The target is a hydrogenase maturation protease from sulfur-oxidizing symbionts, possibly just one domain of it: MPPILLIGYGNLARGDDALGPLLLDRIRPWIKQQGLPVDLLQEHQLQAELIMDLRERDLVIFIDASVGINSAIDFRRVEPEDNSSFTTHAVSPGTLLKTCINLYAEAPADTYVLSIRGYDFSLGEALSQQAAENLVAAIEFLKKHLNKRITETTGKPA

The starting design is a 94-residue minibinder: SGGEIMIVTARVPLGDPSVKLTDDEVREMLRLIKELLEGLGARVVRLEYRVRNGEVEITVIAESENPDDPEVIYLVWLGTYIIVARFIKRARNR

Predicted structure:
């Protein structure tokens, strides 16, 4: 199983909510060309069964759209989230991480969320121009982060 | 306490009437459920598999030292649910 997992999620039919899945589509050729040990999962929304994909990972990055950030992107560590009202669909990354620990007694060494600022989430809309610019920034950030991670793990530049 | 019985049922929608699990898929699903639940400290006595009203229904009958602990009950239910949901997702994507 690849030690690095990228989970891009969002509703492709709802404008800028497509940012997560679209990032995966855009970065996939580069990952393949570089031969990176990275698994890519595209999801409409986070569901509880994804806990099984968190196992045996060194790094997991959740990638989504957000209206709640003031920069083009935000990158933050995920902490296990105590949640008394868990559901089986539309779960948070923190809840998935906590539940993975509770069920399997394991967690990825590092877990992050990469949030990309979105603006228009209307049904049937294409990606807004400003979100498309933020997507470019997110791709460049993620390439740099992955190169750094792999260099630190192997001692070799990617 | 000394291994009292707990009974937990998980129901997972198939979503599409044409989705079915093969006998081999059911066997592997039940094996993984048993393995997970025993890792949580529940000794599985029986797993019952049924398809009813467009749902996969798994009833877990197990012995546990903490059969009334809400967190244990919840994890048994959730561990069962996620494995069933994984197999249904795979079958849907065949």
């Amino acid at each position: 199983m690849p030690p690095i997992l990228l989970i891009g999620y969002g509703n492709l039919a709802r404008g800028d909510d497509a940012l997560g899945p679209l990032l995966l589509d855009r970065i996939r050729p580069w990952i393949k060309q570089q031969g990176l040990p990275v698994d890519l999962l595209q999801e409409h929304q986070l569901q509880a069964e994804l806990i099984m994909d968190l196992r045996e990972r060194d790094l997991v990055i959740f990638i989504d759209a957000s209206v709640g950030i003031n920069s083009a992107i935000d990158f933050r560590r995920v902490e296990p989230e105590d949640n008394s009202s868990f559901t089986t669909h539309a779960v948070s990354p923190g809840t998935l991480l906590k539940t993975c620990i509770n069920l399997y007694a394991e967690a990825p060494a590092d877990t992050y969320v990469l949030s990309i600022r979105g603006y228009d989430f209307s049904l049937g809309e294409a990606l807004s121009q400003q979100a498309a610019e933020n997507l470019v920034a997110a791709i460049e950030f993620l390439k740099k982060h992955l190169n750094k991670r792999i260099t630190e793990t192997t001692g070799k530049p990617a | 306490s000394g291994g009292e019985i707990m009974i937990v049922t998980a129901r997972v929608p198939l979503g599409d009437p044409s989705v079915k699990l093969t006998d081999d898929e059911v066997r592997e699903m039940l094996r993984l459920i048993k393995e997970l639940l025993e890792g949580l400290g529940a000794r599985v006595v029986r797993l019952e598999y049924r398809v009813r009203n467009g749902e996969v229904e798994i009833t877990v009958i197990a012995e546990s030292e903490n059969p009334d602990d809400p967190e244990v009950i919840y994890l048994v239910w959730l561990g069962t649910y996620i494995i069933v949901a994984r197999f249904i997702k795979r079958a849907r994507n065949r």

The site on the target combines a helical stretch from A48 to D53, another helical patch around T99, L103 and Y104, a loop carrying F86 and T88, and E43 on a strand. The binder meets it mostly with helix 2, from Y74 to K89, while L36 and L40 of helix 1 lean on the target's L103 region.

Every structure and every effect on binding here is computed from a predicted complex, and none has been measured. Each trial is compared with the reference, the best design so far, beginning with the starting design.

## Trial 1: K89→R

The binder's K89, on helix 2, forms salt bridges with the target's E43 and E49. With K89→R, the complex is predicted to be about as stable as before.

Arginine keeps both bridges, and the binder's I82 picks up a contact with the target's M52. Either positive side chain seems able to serve these glutamates, and the reference stays.

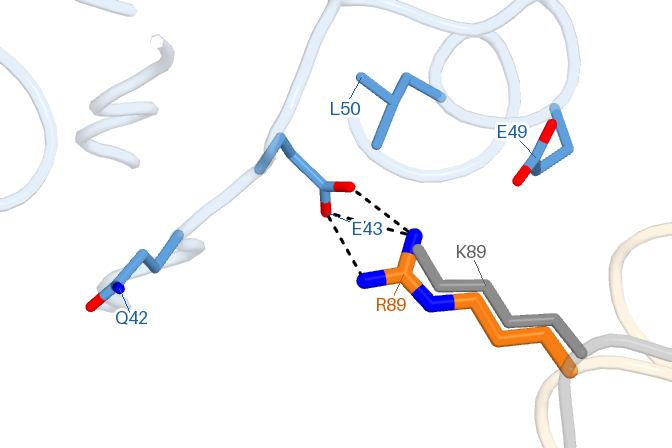
K89→R near the target's Q42, E43, E49 and L50, with the old side chain in gray, the new one in orange and target residues in blue. Each close-up shows one of several predicted models, with close polar atoms joined by dashes; a bond that most other predictions lack is treated as absent in the text.

## Trial 2: I82→K

I82, on binder helix 2, packs against the target's A48, E49, I51 and L103. I82→K yields a far looser binder in the prediction.

The variant has no reliable docked position, so there are no new contacts to read. The likely problem is burying a charge among mostly nonpolar neighbors, a cost that the nearby E49 apparently cannot repay.

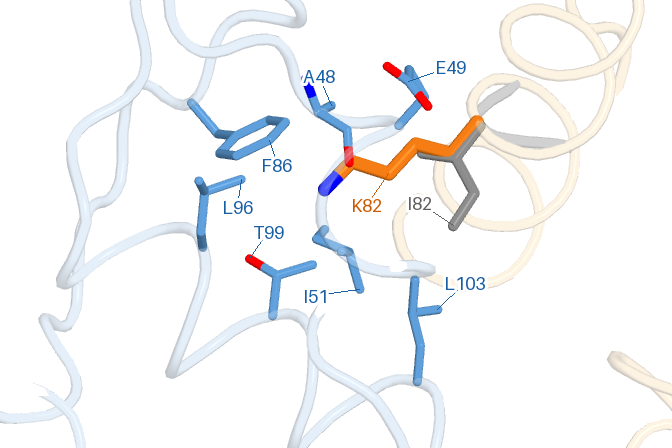
I82→K laid onto the earlier design's pose, near the target's A48, E49, I51, F86 and L103.

## Trial 3: E71→D/R86→V

The binder's E71 only grazes the target's N102. Its R86 forms salt bridges with E49 and D53, hydrogen-bonds to the E49 backbone, and packs against E49 and M52. If you make E71→D/R86→V, predicted binding drops sharply.

The complex can no longer be placed with confidence. R86→V is the likelier cause, since a short, branched valine has little reach toward M52 and offers nothing in place of the polar contacts. The two substitutions are not tested apart, however.

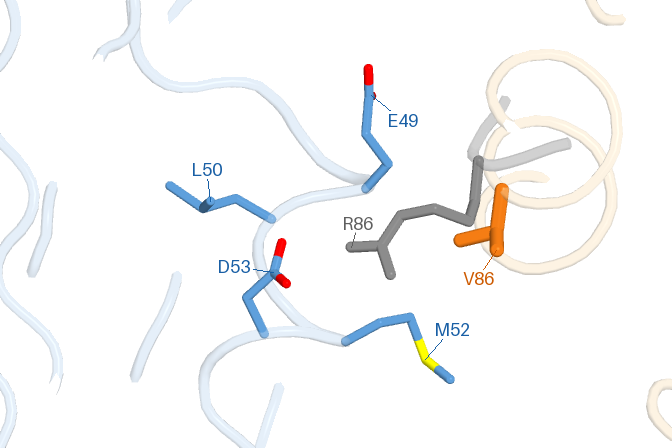
R86→V with the target's E49, L50, M52 and D53.

## Trial 4: I82→L

This trial gives an isomer to the binder's I82, which rests against the target's A48, E49, I51 and L103. I82→L is predicted to be neutral for binding.

Leucine keeps A48 and I51 and trades E49 and L103 for the target's F86, while the binder's L78 loses T99. Set beside lysine, this suggests that nonpolar bulk matters more here than exact branching. The reference keeps isoleucine.

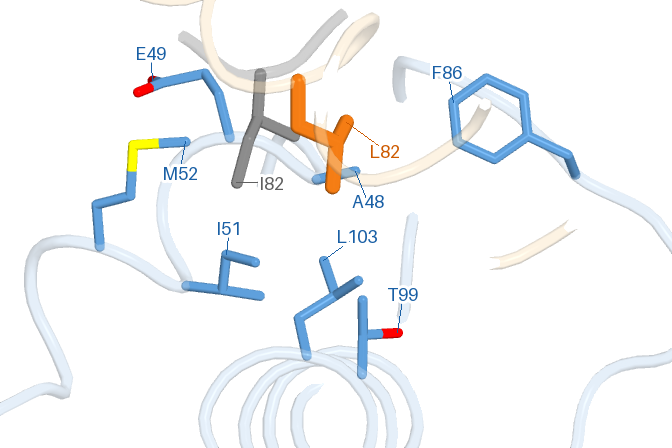
I82→L among the target's A48, E49, I51, M52, F86 and L103.

## Trial 5: L36→I/A85→K

L36, on binder helix 1, packs against the target's L103 and Y104, and A85, on helix 2, just brushes E49. Assuming the binder acquires L36→I/A85→K, the modelled complex is less stable.

I36 keeps both partners. K85 hydrogen-bonds to the target's Q47, and both packs and pairs with E49, while the binder's I82 gains M52. But the binder's K89 loses its own bridge to E49, and L78 loses T99. The new lysine may simply take a partner from the old one, though the isoleucine could also be responsible.

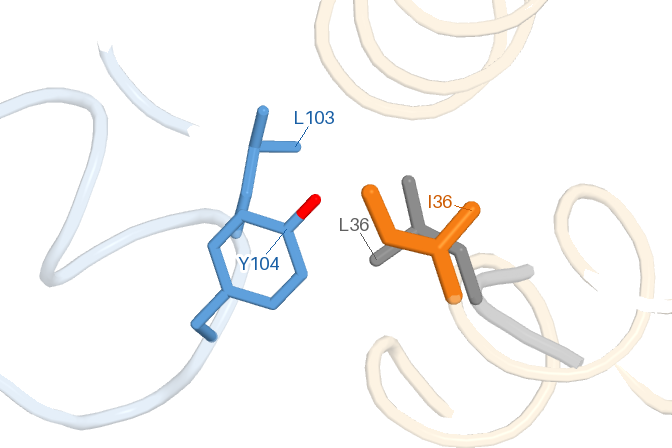
L36→I beside the target's L103 and Y104.

## Trial 6: E65→N

E65 lies in a binder loop and has no lasting contact with the target. E65→N yields a binder predicted to be about equivalent to the reference.

Asparagine makes no steady contact either, so removing this charge probably changes little that the target can sense.

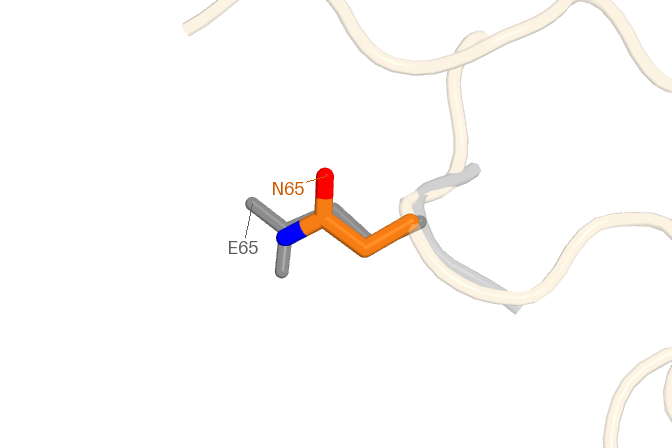
E65→N, with no target residue close enough to draw.

## Trial 7: I82→P/I83→K

The binder's I82 contacts the target's A48, E49, I51 and L103, and its neighbor I83 rests on M52. Make I82→P/I83→K, and computed binding falls steeply.

No trustworthy pose emerges. Proline lacks the backbone NH that a helix needs for hydrogen bonding, and lysine brings a charge to a methionine contact. Either could be damaging, and this pair cannot separate them.

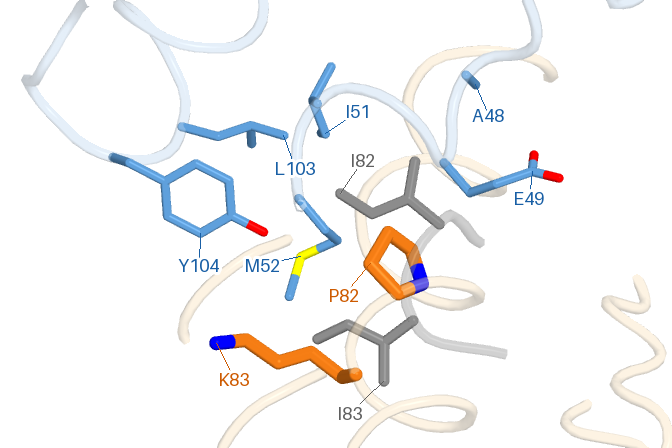
I82→P/I83→K near the target's A48, E49, I51, M52, L103 and Y104.

## Trial 8: Y81→L/I82→T

The binder's Y81 packs against the target's T88 and hydrogen-bonds to it, next door to I82 and its contacts with A48, E49, I51 and L103. Y81→L/I82→T is strongly unfavorable for predicted binding.

L81 still touches T88 but cannot make the hydrogen bond, and the smaller, more polar T82 holds only A48 and I51. The binder's L75 also lets go of L103, and I83 of M52. Shrinking two adjacent side chains probably loosens the fit along much of helix 2.

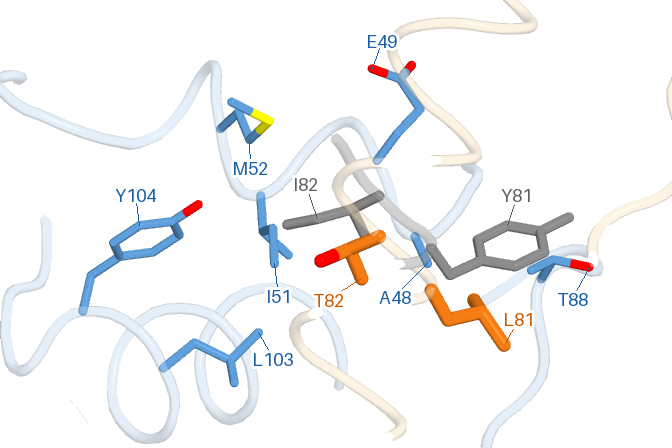
Y81→L/I82→T with the target's A48, E49, I51, M52, T88 and L103.

## Trial 9: Y74→Q/L75→Y

Earlier on binder helix 2, Y74 packs against the target's F86 and L75 against L103. With Y74→Q/L75→Y, the complex is expected to be roughly as stable as before.

Q74 hardly reaches F86, while Y75 keeps L103 and adds packing and a hydrogen bond with N102. A loss and a gain may be cancelling, or both positions may be tolerant. The starting design remains the reference.

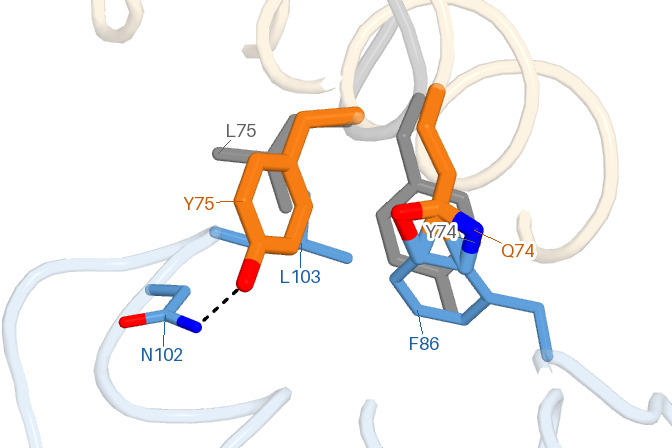
Y74→Q/L75→Y beside the target's F86, N102 and L103.

## Trial 10: A42→L/Y74→F

A42 sits in a binder loop without a steady target contact, and Y74 lies against the target's F86. A42→L/Y74→F, applied to this binder, yields a tighter predicted binder and becomes the reference.

L42 makes no steady contact, F74 keeps F86, and the binder's I82 gains M52. Dropping the hydroxyl may suit a nonpolar ring partner, or leucine may help the binder's own packing. The contacts do not settle which matters.

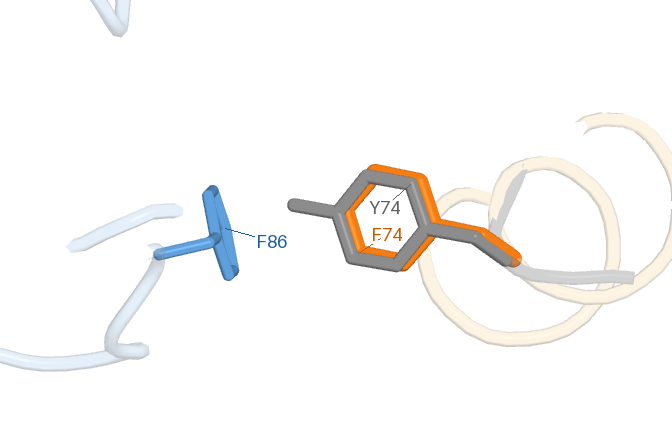
Y74→F beside the target's F86.

## Trial 11: L78→Y/R86→E

The binder's L78 packs among the target's F86, T99 and L103. In the new reference, its R86 touches M52, pairs with D53 and hydrogen-bonds to the E49 backbone. If you make L78→Y/R86→E, predicted binding goes far down.

The variant finds no dependable binding position. Tyrosine may be too large for the space leucine fills, and glutamate would face the like charges of E49 and D53. Either explanation could suffice.

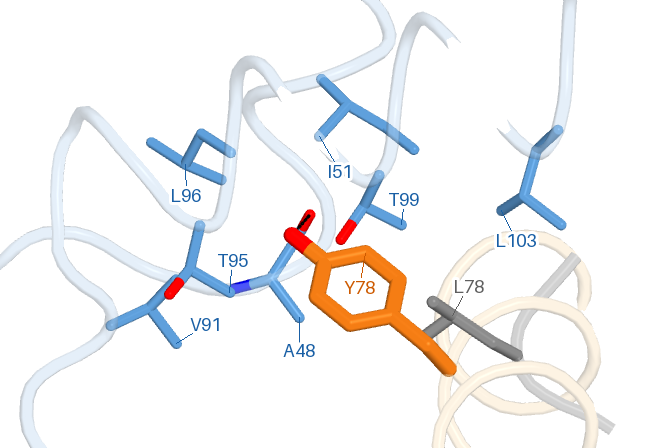
L78→Y among the target's A48, I51, V91, L96, T99 and L103.

## Trial 12: F74→I/I82→T

The binder's F74 contacts the target's F86, and I82 now packs against A48, E49, I51 and M52. F74→I/I82→T is computed to be unfavorable for binding.

I74 still reaches F86, but T82 loses M52. The binder's L78 loses L103 as L36 gains it, and R86 gives up its backbone hydrogen bond to E49. Both threonine variants fare worse, which suggests that it underfills position 82, although each carries a second substitution.

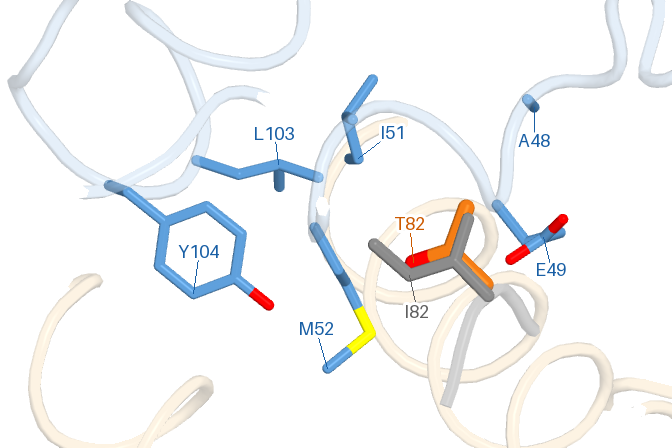
I82→T near the target's A48, E49, I51, M52, L103 and Y104.

## Trial 13: L40→Y/A85→Y

L40, on binder helix 1, rests on the target's L103, while A85 makes only glancing contact with E49. Assuming the binder acquires L40→Y/A85→Y, the predicted complex is much less stable.

Its arrangement is too uncertain to read contacts from. Both substitutions add bulk, and either ring could hold the surfaces apart. With trial 5, this hints that position 85 is best kept small, though it is never changed alone.

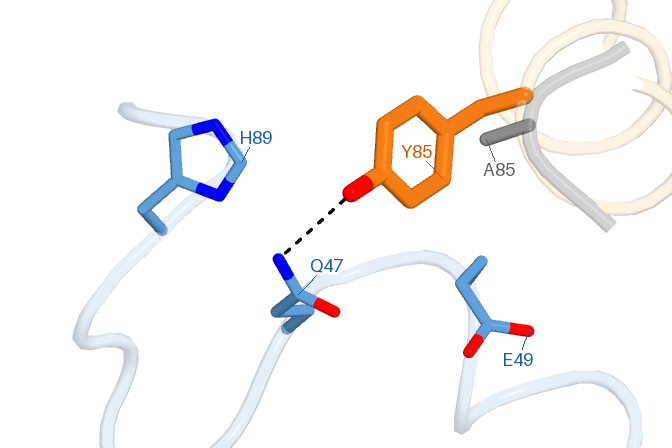
A85→Y near the target's Q47, E49 and H89.

## Trial 14: R86→Y

The binder's R86 packs on the target's M52, forms a salt bridge with D53 and hydrogen-bonds to the E49 backbone. R86→Y yields a binder predicted to be tighter, and it becomes the reference.

Y86 keeps only the M52 contact. The binder's K89 also loses its bridge to E49, and L75 a contact with N102, so the contacts alone do not explain the gain. A broad ring may cover methionine better than a flexible arginine does, and exposed salt bridges often contribute little. Since charge proves dispensable here, any harm from valine or glutamate more likely reflects poor coverage or repulsion.

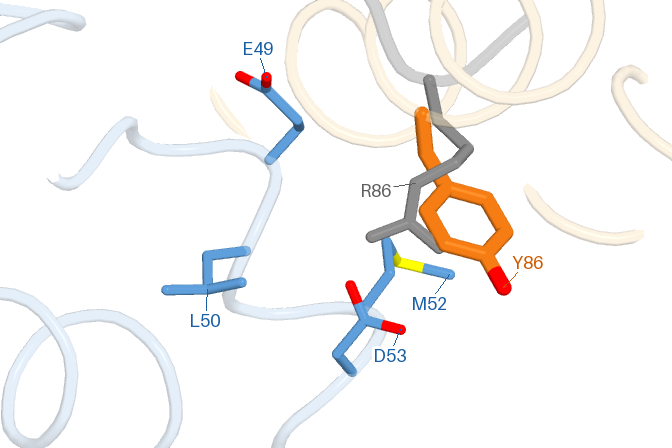
R86→Y with the target's E49, L50, M52 and D53.

## Trial 15: I82→R/Y86→W

The binder's I82 packs against the target's A48, E49, I51 and M52, sharing that methionine with Y86. Make I82→R/Y86→W, and expected binding drops a long way.

No confident docking remains. Arginine probably repeats the buried-charge problem of lysine in trial 2, so this says little about tryptophan at position 86.

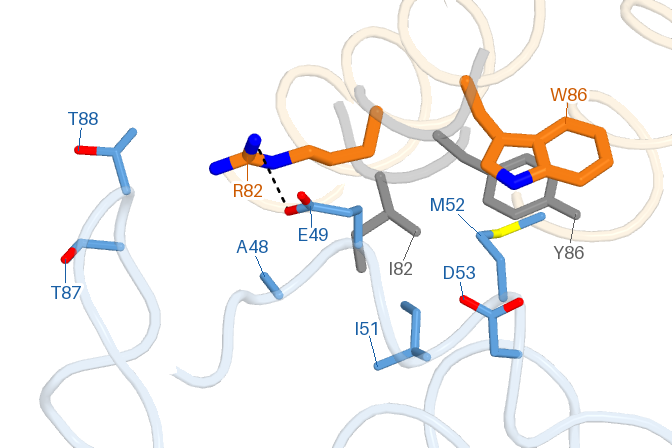
I82→R/Y86→W near the target's A48, E49, I51, M52, D53 and T88.

## Trial 16: D16→S/E65→N

D16 and E65 are both in binder loops, and neither steadily touches the target. D16→S/E65→N is neutral for predicted binding.

The replacements also stay clear of the target. The binder's W77 loses a contact with T88, with no evident cost, and the reference is unchanged.

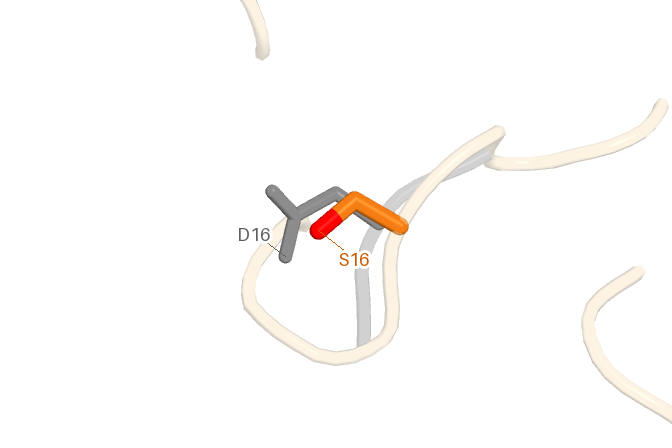
D16→S, with no target residue near enough to draw.

## Trial 17: L75→N/K89→R

The binder's L75 rests on the target's L103, while K89 now pairs with E43 and packs against E49. With L75→N/K89→R, the complex is predicted to be more stable, and both substitutions are carried forward.

N75 still touches L103, and R89 forms its salt bridge with D53. K89→R was neutral in trial 1, when the binder's R86 already paired with D53. Tyrosine at 86 may have freed that partner, making the same substitution useful now. L75→N could equally contribute, since it is not tested alone.

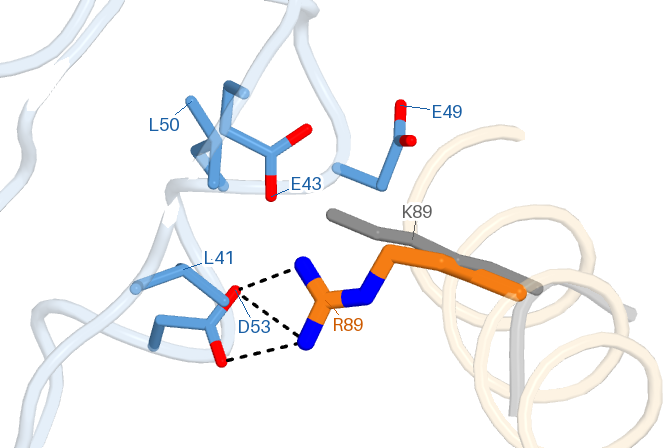
K89→R near the target's L41, E43, E49, L50 and D53.

## The resulting design

The best design overall carries A42→L/Y74→F/L75→N/R86→Y/K89→R. Its interface is confidently modelled, and its predicted binding is far better than that of the start.

Its sequence is: SGGEIMIVTARVPLGDPSVKLTDDEVREMLRLIKELLEGLGLRVVRLEYRVRNGEVEITVIAESENPDDPEVIFNVWLGTYIIVAYFIRRARNR

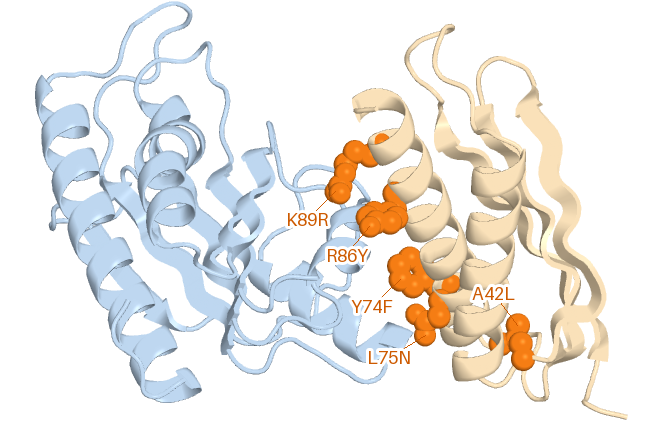
The whole final complex, with the target in pale blue, the binder in pale orange and side chains that differ from the start as orange spheres.

## What this target wants

The predictions favor a largely nonpolar face on binder helix 2. The clearest requirement is isoleucine or leucine at 82, against the target's A48 and I51. Around it, the best design keeps L78 against the target's F86, T99 and L103, I83 on M52, and W77 and Y81 on T88, with Y81 supplying a hydrogen bond. From helix 1, L36 and L40 cover the target's Y104 and L103.

Tyrosine at binder position 86, over M52, is the one predicted gain traced to a single substitution. Phenylalanine at 74 and arginine at 89, facing the target's F86 and acidic edge respectively, belong to favored pairs. Position 75 accepts varied side chains, and loop positions 16 and 65 appear to matter little.

Above all, the predictions argue against a positive charge at binder position 82. On the weaker evidence of paired substitutions, they also disfavor threonine or proline at 82, lysine at 83, leucine at 81, valine or glutamate at 86, and larger side chains at 40, 78 and 85.